Mutating a nanobody against a bacterial toxin

The starting design was a 124-residue nanobody that sat across two neighbouring surfaces of a bacterial toxin. Its CDR1 and CDR2 loops faced a helical patch, while CDR3 reached a strand near the toxin's N-terminus.

The toxin sequence was: MTLYVLRPRAQRDIEEIWDYTAATWSVAQAEAYIRQIQRSFEMLADDPRRGRNCEDIRAGYRRFRTGSHFIFYRTLEDGVDIVRILHQSMDFEQHL

The nanobody began as: AVQLQASGGGFVQPGGSLRLSCAASGFTIFLRVIGWFRQAPGKEREFVSYINGADGSTYYEDSVKGRFTISRDNSKNTVYLQMNSLRAEDTATYYCAAAGLGYRNNTLEEYDYWGQGTQVTVSS

A model of the two together, with the target as the first chain:
């Protein structure tokens, strides 16, 4: 069975995305966006090679774009470890 | 502050039913996995069921499959455990707990926040 696990900081990232999206647009839009991000987690767990290698930023990491964010993750034996979810405008090296 | 409040316990005869509630405050259940655990006197706390708040997927310990149903109501920020066909061995204090999103195994270590328990007693 393929799995995804959010690290504590990634869980906080998704909570911050929720807070911002719900306050800026609506709870309904926040739910839709979080579900999109969650579907990306499931897809990556199923096929971890879908994301791009990020050796230039951090060895062993991969990244995948979803909406206005990048999911940063590492491959596990049976799934993926979600390390961070960062907005596309952020300096990834500074925040990883 | 993050709180989980379990309620709905009571006394019931074998074959009876109870519905437990786990009301959450300080966070949205949409962003968490919510689990039920139980502890009988003199025993270790053990996993019962969980629900993923975002996608609604569920998982049940084998001894409760087909008898217990976990569900959620996002508008009330509450998770429920409907317990049917109750047996004496279901007697325990029931606890709800919250973990981060993701696929979870059935261990206590995965859960960050715990509510106070509610007593379920199944006796003739």
């Amino acid at each position: 069975m393929t799995l995804y696990v959010l690290r504590p900081r990634a869980q906080r990232d998704i909570e911050e995305i929720w807070d911002y999206t719900a306050a800026t647009w609506s709870v309904a839009q926040a739910e839709a966006y979080i579900r999109q991000i969650q579907r990306s987690f499931e897809m990556l767990a199923d096929d971890p090679r879908r994301g791009r290698n990020c050796e230039d930023i951090r060895a062993g990491y991969r990244r995948f774009r979803t909406g206005s964010h990048f999911i940063f993750y590492r491959t596990l034996e049976d799934g993926v470890d979600i390390v961070r979810i960062l907005h596309q405008s952020m300096d990834f090296e500074q925040h990883l | 502050a993050v709180q989980l409040q379990a309620s709905g316990g009571g006394f019931v005869q074998p074959g009876g039913s109870l519905r437990l509630s786990c009301a959450a405050s300080g966070f949205t259940i949409f962003l968490r996995v919510i689990g039920w655990f139980r502890q009988a006197p003199g025993k270790e706390r053990e996993f019962v069921s969980y629900i993923n708040g975002a996608d609604g997927s569920t998982y049940y310990e084998d001894s409760v499959k087909g008898r217990f149903t976990i569900s959620r109501d996002n508008s009330k920020n509450t998770v429920y455990l409907q317990m049917n066909s109750l047996r004496a061995e279901d007697t325990a204090t029931y606890y709800c707990a919250a973990a981060g999103l993701g696929y979870r195994n059935n261990t206590l270590e995965e859960y960050d926040y715990w509510g106070q328990g509610t007593q379920v007693t199944v006796s003739s």

All the structures were computer models, and every effect on binding was predicted by evaluating those models rather than measured. Residues are numbered sequentially along each chain, not by an antibody convention.

In CDR1, Thr28, Phe30 and Leu31 gathered around the toxin's Trp18, and Arg32 formed a salt bridge with its Glu15. Asp55 in CDR2 hydrogen-bonded to the toxin's Gln38, and the backbones of Leu31 and CDR3's Leu101 bonded to its Gln11. Further along CDR3, Tyr103 paired backbone to backbone with the toxin's Tyr4. Each trial mutated the best design so far, called the parent sequence.

The first trial, Y103T in CDR3, was predicted to improve binding. Threonine preserved the tyrosine's contact with the toxin's Leu3 and its backbone pairing with Tyr4, while adding side-chain contact with Tyr4 and a hydrogen bond to that residue's backbone. Its branched shape favors an extended chain and holds a hydroxyl near the backbone, which probably suited the edge of a strand. The mutation was carried forward.

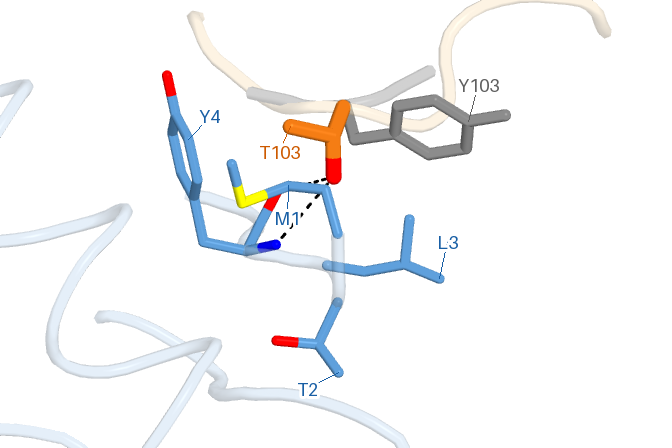
Y103T is shown with the old side chain in gray, the new one in orange, and toxin residues Met1, Thr2, Leu3 and Tyr4 in blue. Throughout, dashed lines are the polar contacts of just the one model drawn; only those that persist from model to model count as bonds in the text.

In trial 2, L101G gave a far poorer predicted binder. Glycine retained the backbone bond to the toxin's Gln11 but lost the leucine's contact with Leu6, and the nanobody's Asp55 no longer bonded to Gln38. Removing the side chain probably uncovered a hydrophobic surface and loosened CDR3.

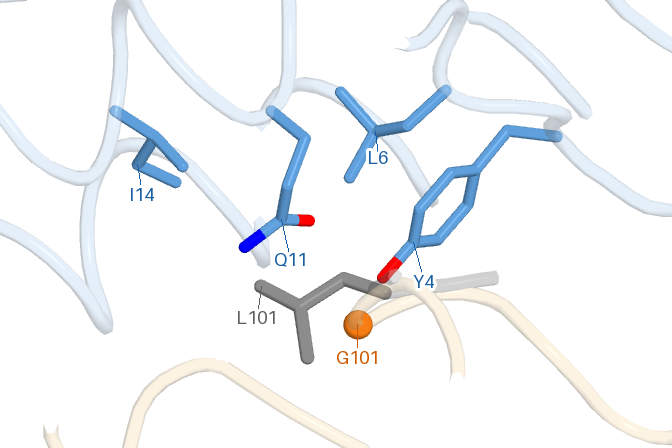
L101G is shown with toxin residues Tyr4, Leu6, Gln11 and Ile14.

Trial 3 made R32T in CDR1, which came out behind in the prediction. Arginine had lain against the toxin's Gln11 and paired its positive charge with Glu15. The short, neutral threonine made no lasting contact, and the bond from Asp55 to the toxin's Gln38 also disappeared. Reach and charge both seemed useful here.

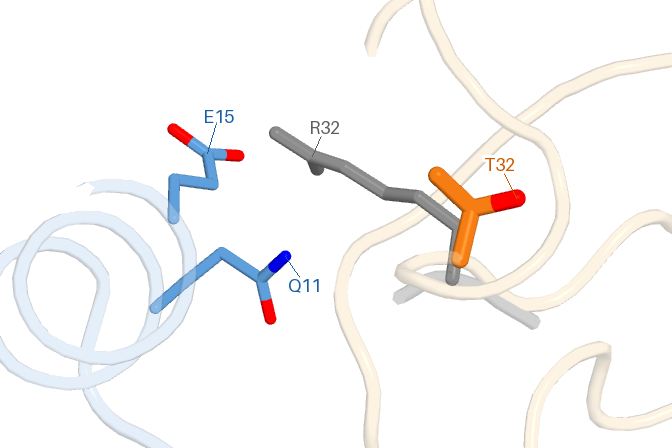
R32T is shown beside the toxin's Gln11 and Glu15.

With N105R in trial 4, the nanobody was a better predicted binder. Asn105 in CDR3 had made no consistent contact, whereas arginine rested against the toxin's Val5. Its neighbours adjusted too: Leu101 gained backbone pairing with the toxin's Leu6, Thr103 traded contact with Leu3 for Met1, and Arg104 bonded to the backbone of Met1. Arg105 formed no salt bridge, so the benefit may have come from its long side chain helping to seat the loop along the strand. It joined Y103T in the parent sequence.

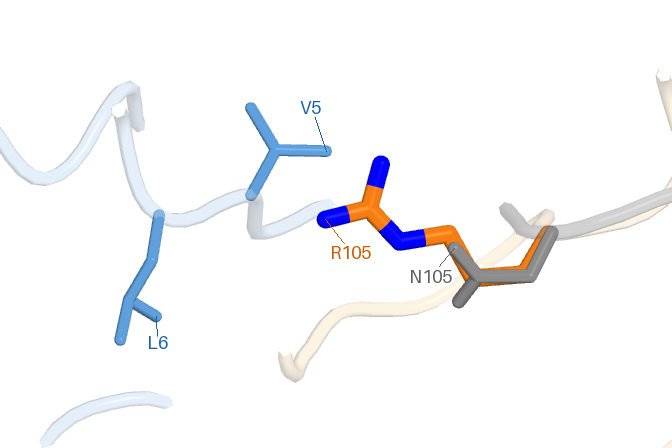
N105R is shown beside the toxin's Val5 and Leu6.

G102S, in trial 5, was predicted to impair binding. This CDR3 glycine had only grazed the toxin's Tyr4 and Val5, while serine bonded to the Tyr4 backbone and pressed against Val5. Next door, however, Thr103 shifted toward the toxin's Leu3, losing its packing with Met1 and Tyr4 and its bond to the Thr2 backbone. The local gain apparently cost more than it supplied.

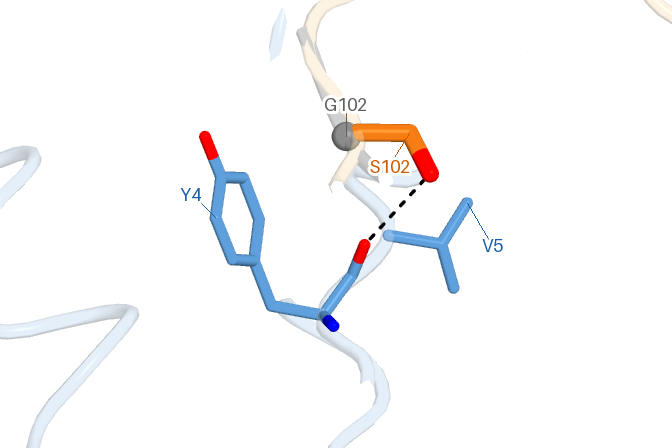
G102S is shown with the toxin's Tyr4 and Val5.

Trial 6 changed another CDR3 glycine, and G100S also came out behind in the prediction. Serine turned a faint contact with the toxin's Gln11 into firmer ones with Leu6 and Gln11, but Thr103 again let go of Met1 and Thr2 in favor of Leu3. Glycine's small size or backbone freedom may have let the rest of the loop settle.

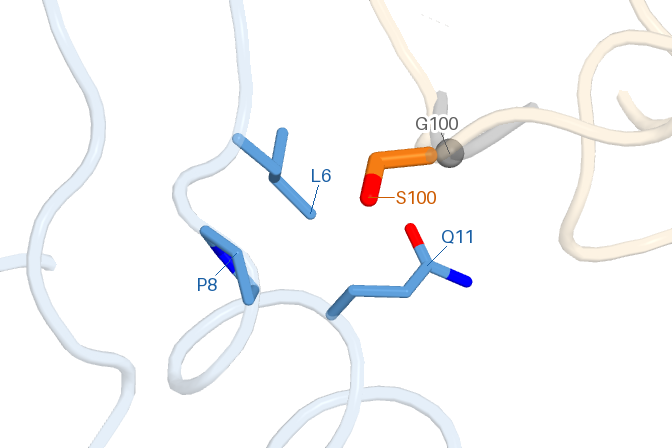
G100S is shown with the toxin's Leu6, Pro8 and Gln11.

In trial 7, L101W was predicted to impair binding severely. Tryptophan kept the leucine's backbone bonds and contact with the toxin's Leu6, and extended to Ile34, Gln38 and Phe41. Meanwhile, the nanobody's Asp55 lost its bond to Gln38, and Arg104 lost its hold on Met1 and Leu3. The bulky double ring touched more of the toxin but probably displaced other parts of the interface.

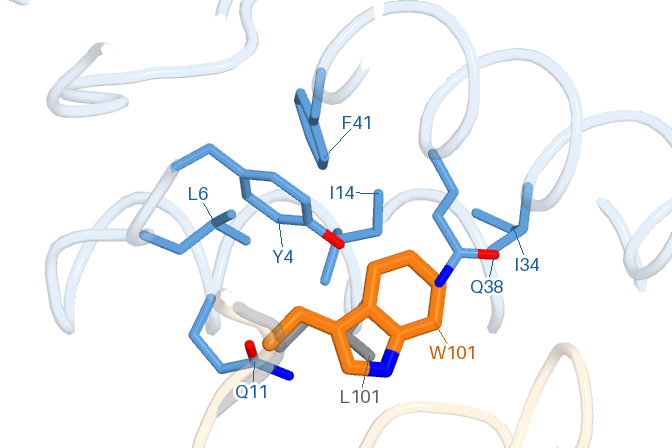
L101W is shown among toxin residues including Leu6, Gln11, Ile34, Gln38 and Phe41.

Trial 8, T103S, yielded a poorer predicted binder. Serine kept the hydrogen bonds to the toxin's Tyr4, but lost the bond to Thr2 and leaned on Leu3 instead of Met1 and Tyr4. The adjacent Arg104 lost its bond to Met1 and its salt bridge with the toxin's Asp78. Since serine lacks only a methyl group, threonine's branch probably helped position this stretch.

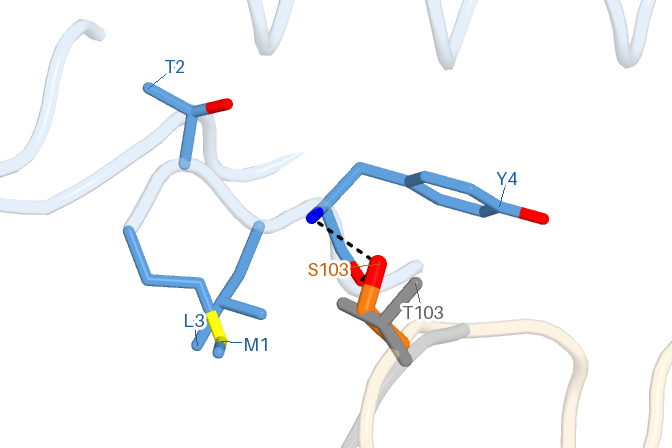
T103S is shown along toxin residues Met1 to Tyr4.

R104G came out behind in the prediction in trial 9. This CDR3 arginine had bonded to the toxin's Met1 backbone, lain along Leu3 and paired with Asp78. Glycine left only a light touch on Leu3. Elsewhere, Thr103 lost contact with the toxin's Met1, as did Thr28 with Trp18. The arginine appeared to anchor this end of the interface.

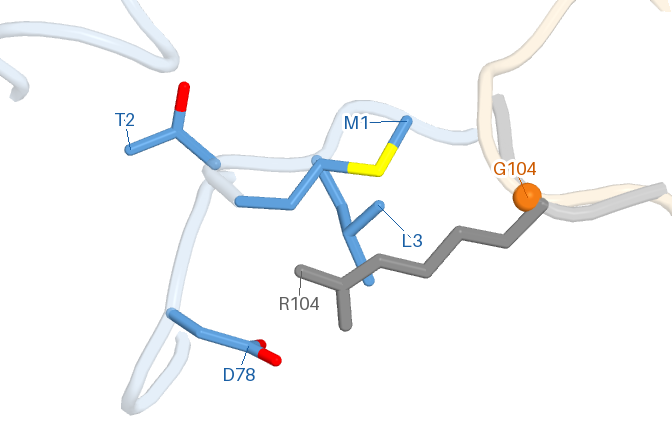
R104G is shown with the toxin's Met1, Thr2, Leu3 and Asp78.

In trial 10, R104S was likewise predicted to impair binding. Serine merely brushed the toxin's Leu3, and Thr103 lost its interactions with Met1 and Thr2. A small polar group apparently could not replace the arginine's long reach to Met1 and Asp78.

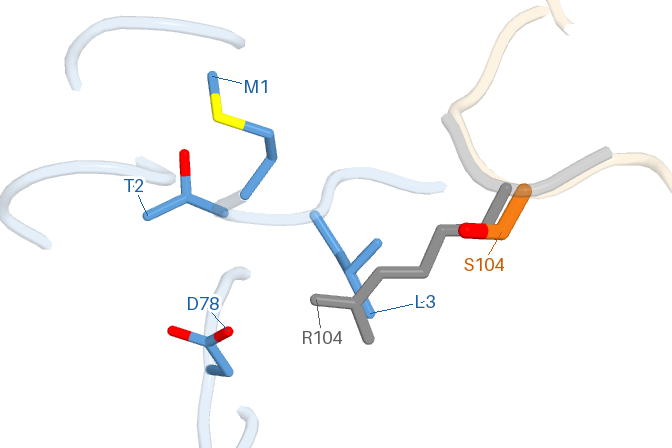
R104S is shown with the toxin's Met1, Thr2, Leu3 and Asp78.

A poorer predicted binder came from T103N in trial 11. Asparagine preserved the hydrogen bonds to the toxin's Thr2 and Tyr4 but contacted Leu3 in place of Met1. The nanobody's Asn52 gained a bond to Tyr4, while Thr28 parted from Trp18. Matching threonine's hydrogen bonds was not enough, which again suggested that its shape mattered.

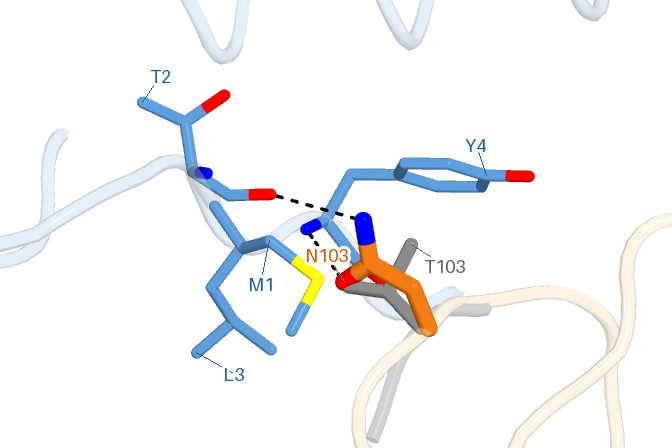
T103N is shown along toxin residues Met1 to Tyr4.

Trial 12, L101Y, left predicted binding about the same. Tyrosine maintained the leucine's interactions with the toxin's Leu6 and Gln11 and added contacts with Ile14 and Ile34, perhaps offsetting the loss of Asp55's bond to Gln38. That bond had also vanished with glycine and tryptophan, so its loss alone could not explain their large setbacks. Leucine stayed in the parent sequence.

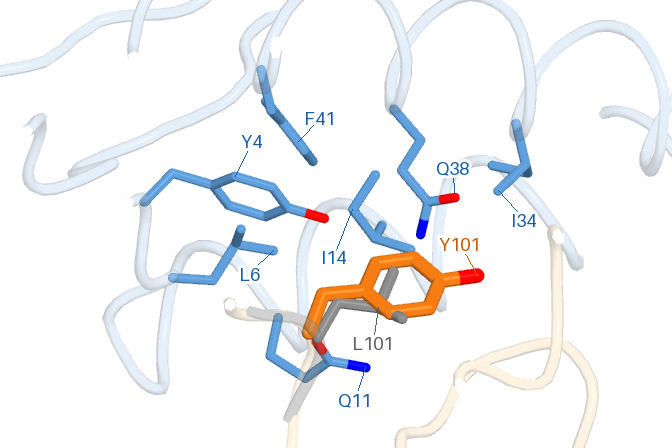
L101Y is shown among toxin residues including Leu6, Gln11, Ile14 and Ile34.

In trial 13, N52L in CDR2 came out roughly level in the prediction. Both side chains only skimmed the toxin's Tyr4 and Gln38. Nearby, Ala54 gained contact with the toxin's Arg35 and a backbone bond to Gln38, though the contacts did not explain why these brought no benefit. The mutation was not kept.

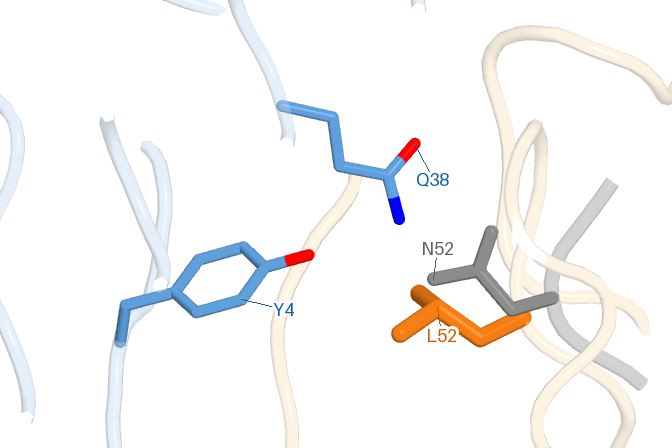
N52L is shown beside the toxin's Tyr4 and Gln38.

R104I, in trial 14, was a poorer predicted binder. Isoleucine lay against the toxin's Met1 and Leu3 but could supply neither the arginine's hydrogen bond nor its salt bridge, and Thr103 slipped from Met1 and Thr2. A potentially repulsive approach between framework Arg72 and the toxin's Arg35 disappeared without rescuing the design. Together with glycine and serine, this suggested that position 104 needed arginine's charged tip as well as its bulk.

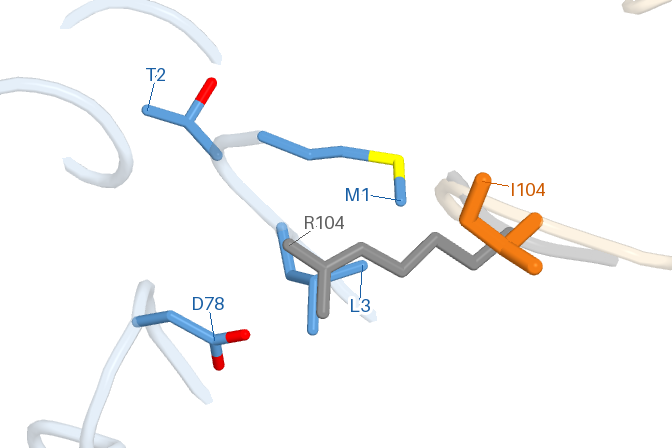
R104I is shown with the toxin's Met1, Thr2, Leu3 and Asp78.

Trial 15 introduced A54V in CDR2, and it came out ahead in the prediction. Alanine had offered only a backbone bond to the toxin's Arg35. Valine kept that bond and nestled against Ile34, Arg35 and Gln38, probably filling spare room on the helix with nonpolar surface. Thr28 lost contact with the toxin's Trp18, apparently an affordable loss. This design became the parent sequence.

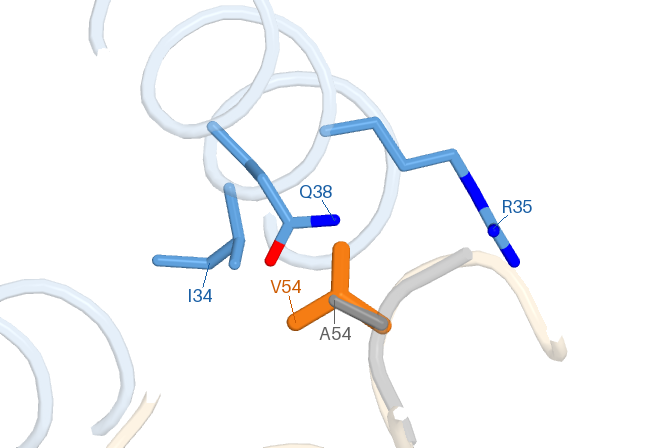
A54V is shown beside the toxin's Ile34, Arg35 and Gln38.

Trial 16 repeated G102S on the updated parent sequence, and it was again predicted to impair binding. Serine once more replaced glycine's glancing contacts with a bond to the toxin's Tyr4 and packing against Val5, while Thr103 lost Met1 and Thr2. Thr28 regained the toxin's Trp18, but Asn52 lost a bond to Gln38. The repeat strengthened the inference that serine here disturbed its neighbour.

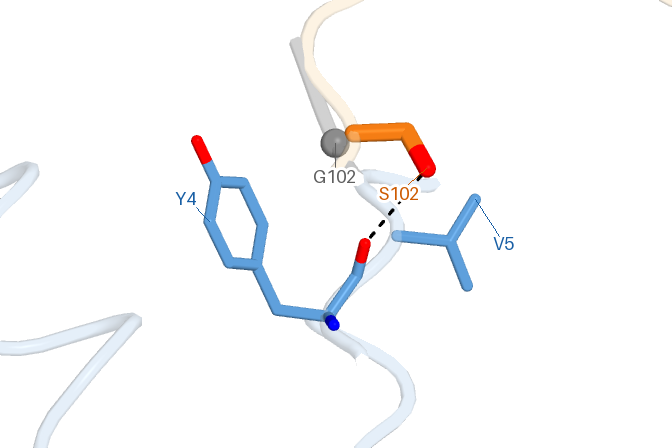
G102S is shown beside the toxin's Tyr4 and Val5.

In trial 17, F30W in CDR1 produced a poorer predicted binder. Phenylalanine had touched the toxin's Trp18, Glu31 and Ile34, whereas tryptophan reached only Trp18. The larger ring probably could not settle into the same space on the helical surface.

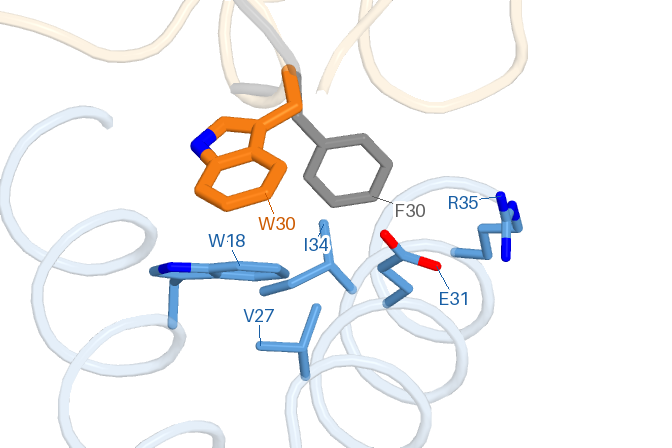
F30W is shown with the toxin's Trp18, Val27, Glu31, Ile34 and Arg35.

T103D came out behind in the prediction in trial 18. Aspartate held the bonds to the toxin's Tyr4 but lost the one to Thr2 and exchanged Met1 for Leu3, while Arg104 lost its bond to Met1. Like serine and asparagine, it lacked threonine's branch next to the backbone, and partly burying its charge may have added a cost.

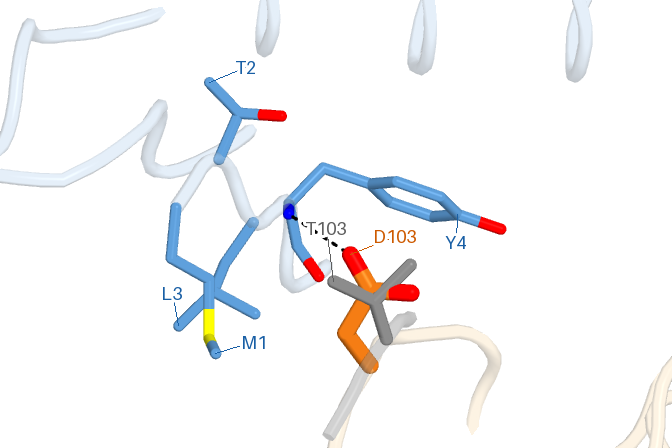
T103D is shown along toxin residues Met1 to Tyr4.

The best design overall carried A54V+Y103T+N105R. It was a far better predicted binder than the starting nanobody, and its interface was modelled with confidence.

Its sequence was: AVQLQASGGGFVQPGGSLRLSCAASGFTIFLRVIGWFRQAPGKEREFVSYINGVDGSTYYEDSVKGRFTISRDNSKNTVYLQMNSLRAEDTATYYCAAAGLGTRRNTLEEYDYWGQGTQVTVSS

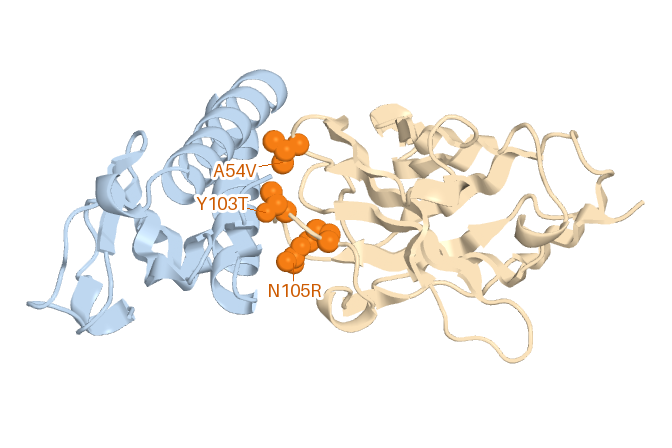
The whole final complex is shown with the toxin in pale blue, the nanobody in pale orange, and the side chains changed by A54V+Y103T+N105R as orange spheres.

For this toxin, the predictions favored a CDR3 lying along the N-terminal strand, with the backbones of binder positions 101 and 103 paired to the toxin's Leu6 and Tyr4. They preferred a small, branched, hydrogen-bonding threonine at 103, an arginine at 104 reaching the toxin's Met1 and Asp78, and another long arginine at 105 against Val5. Position 101 called for a substantial hydrophobic side chain, with leucine and tyrosine about equal, flanked by glycines.

On the helical surface, the predictions favored the binder's Phe30 against Trp18 and Ile34, a positive Arg32 opposite Glu15, and a compact, nonpolar Val54 against Ile34, Arg35 and Gln38. The binder's Leu31 and Asp55 also made contacts there but were never varied. The predictions argued against tryptophan at 30 or 101, serine at 100 or 102, and trimming the side chains at 32, 101 or 104. Added contacts tended to help predicted binding only when CDR3 kept its hold on the toxin's N-terminal strand.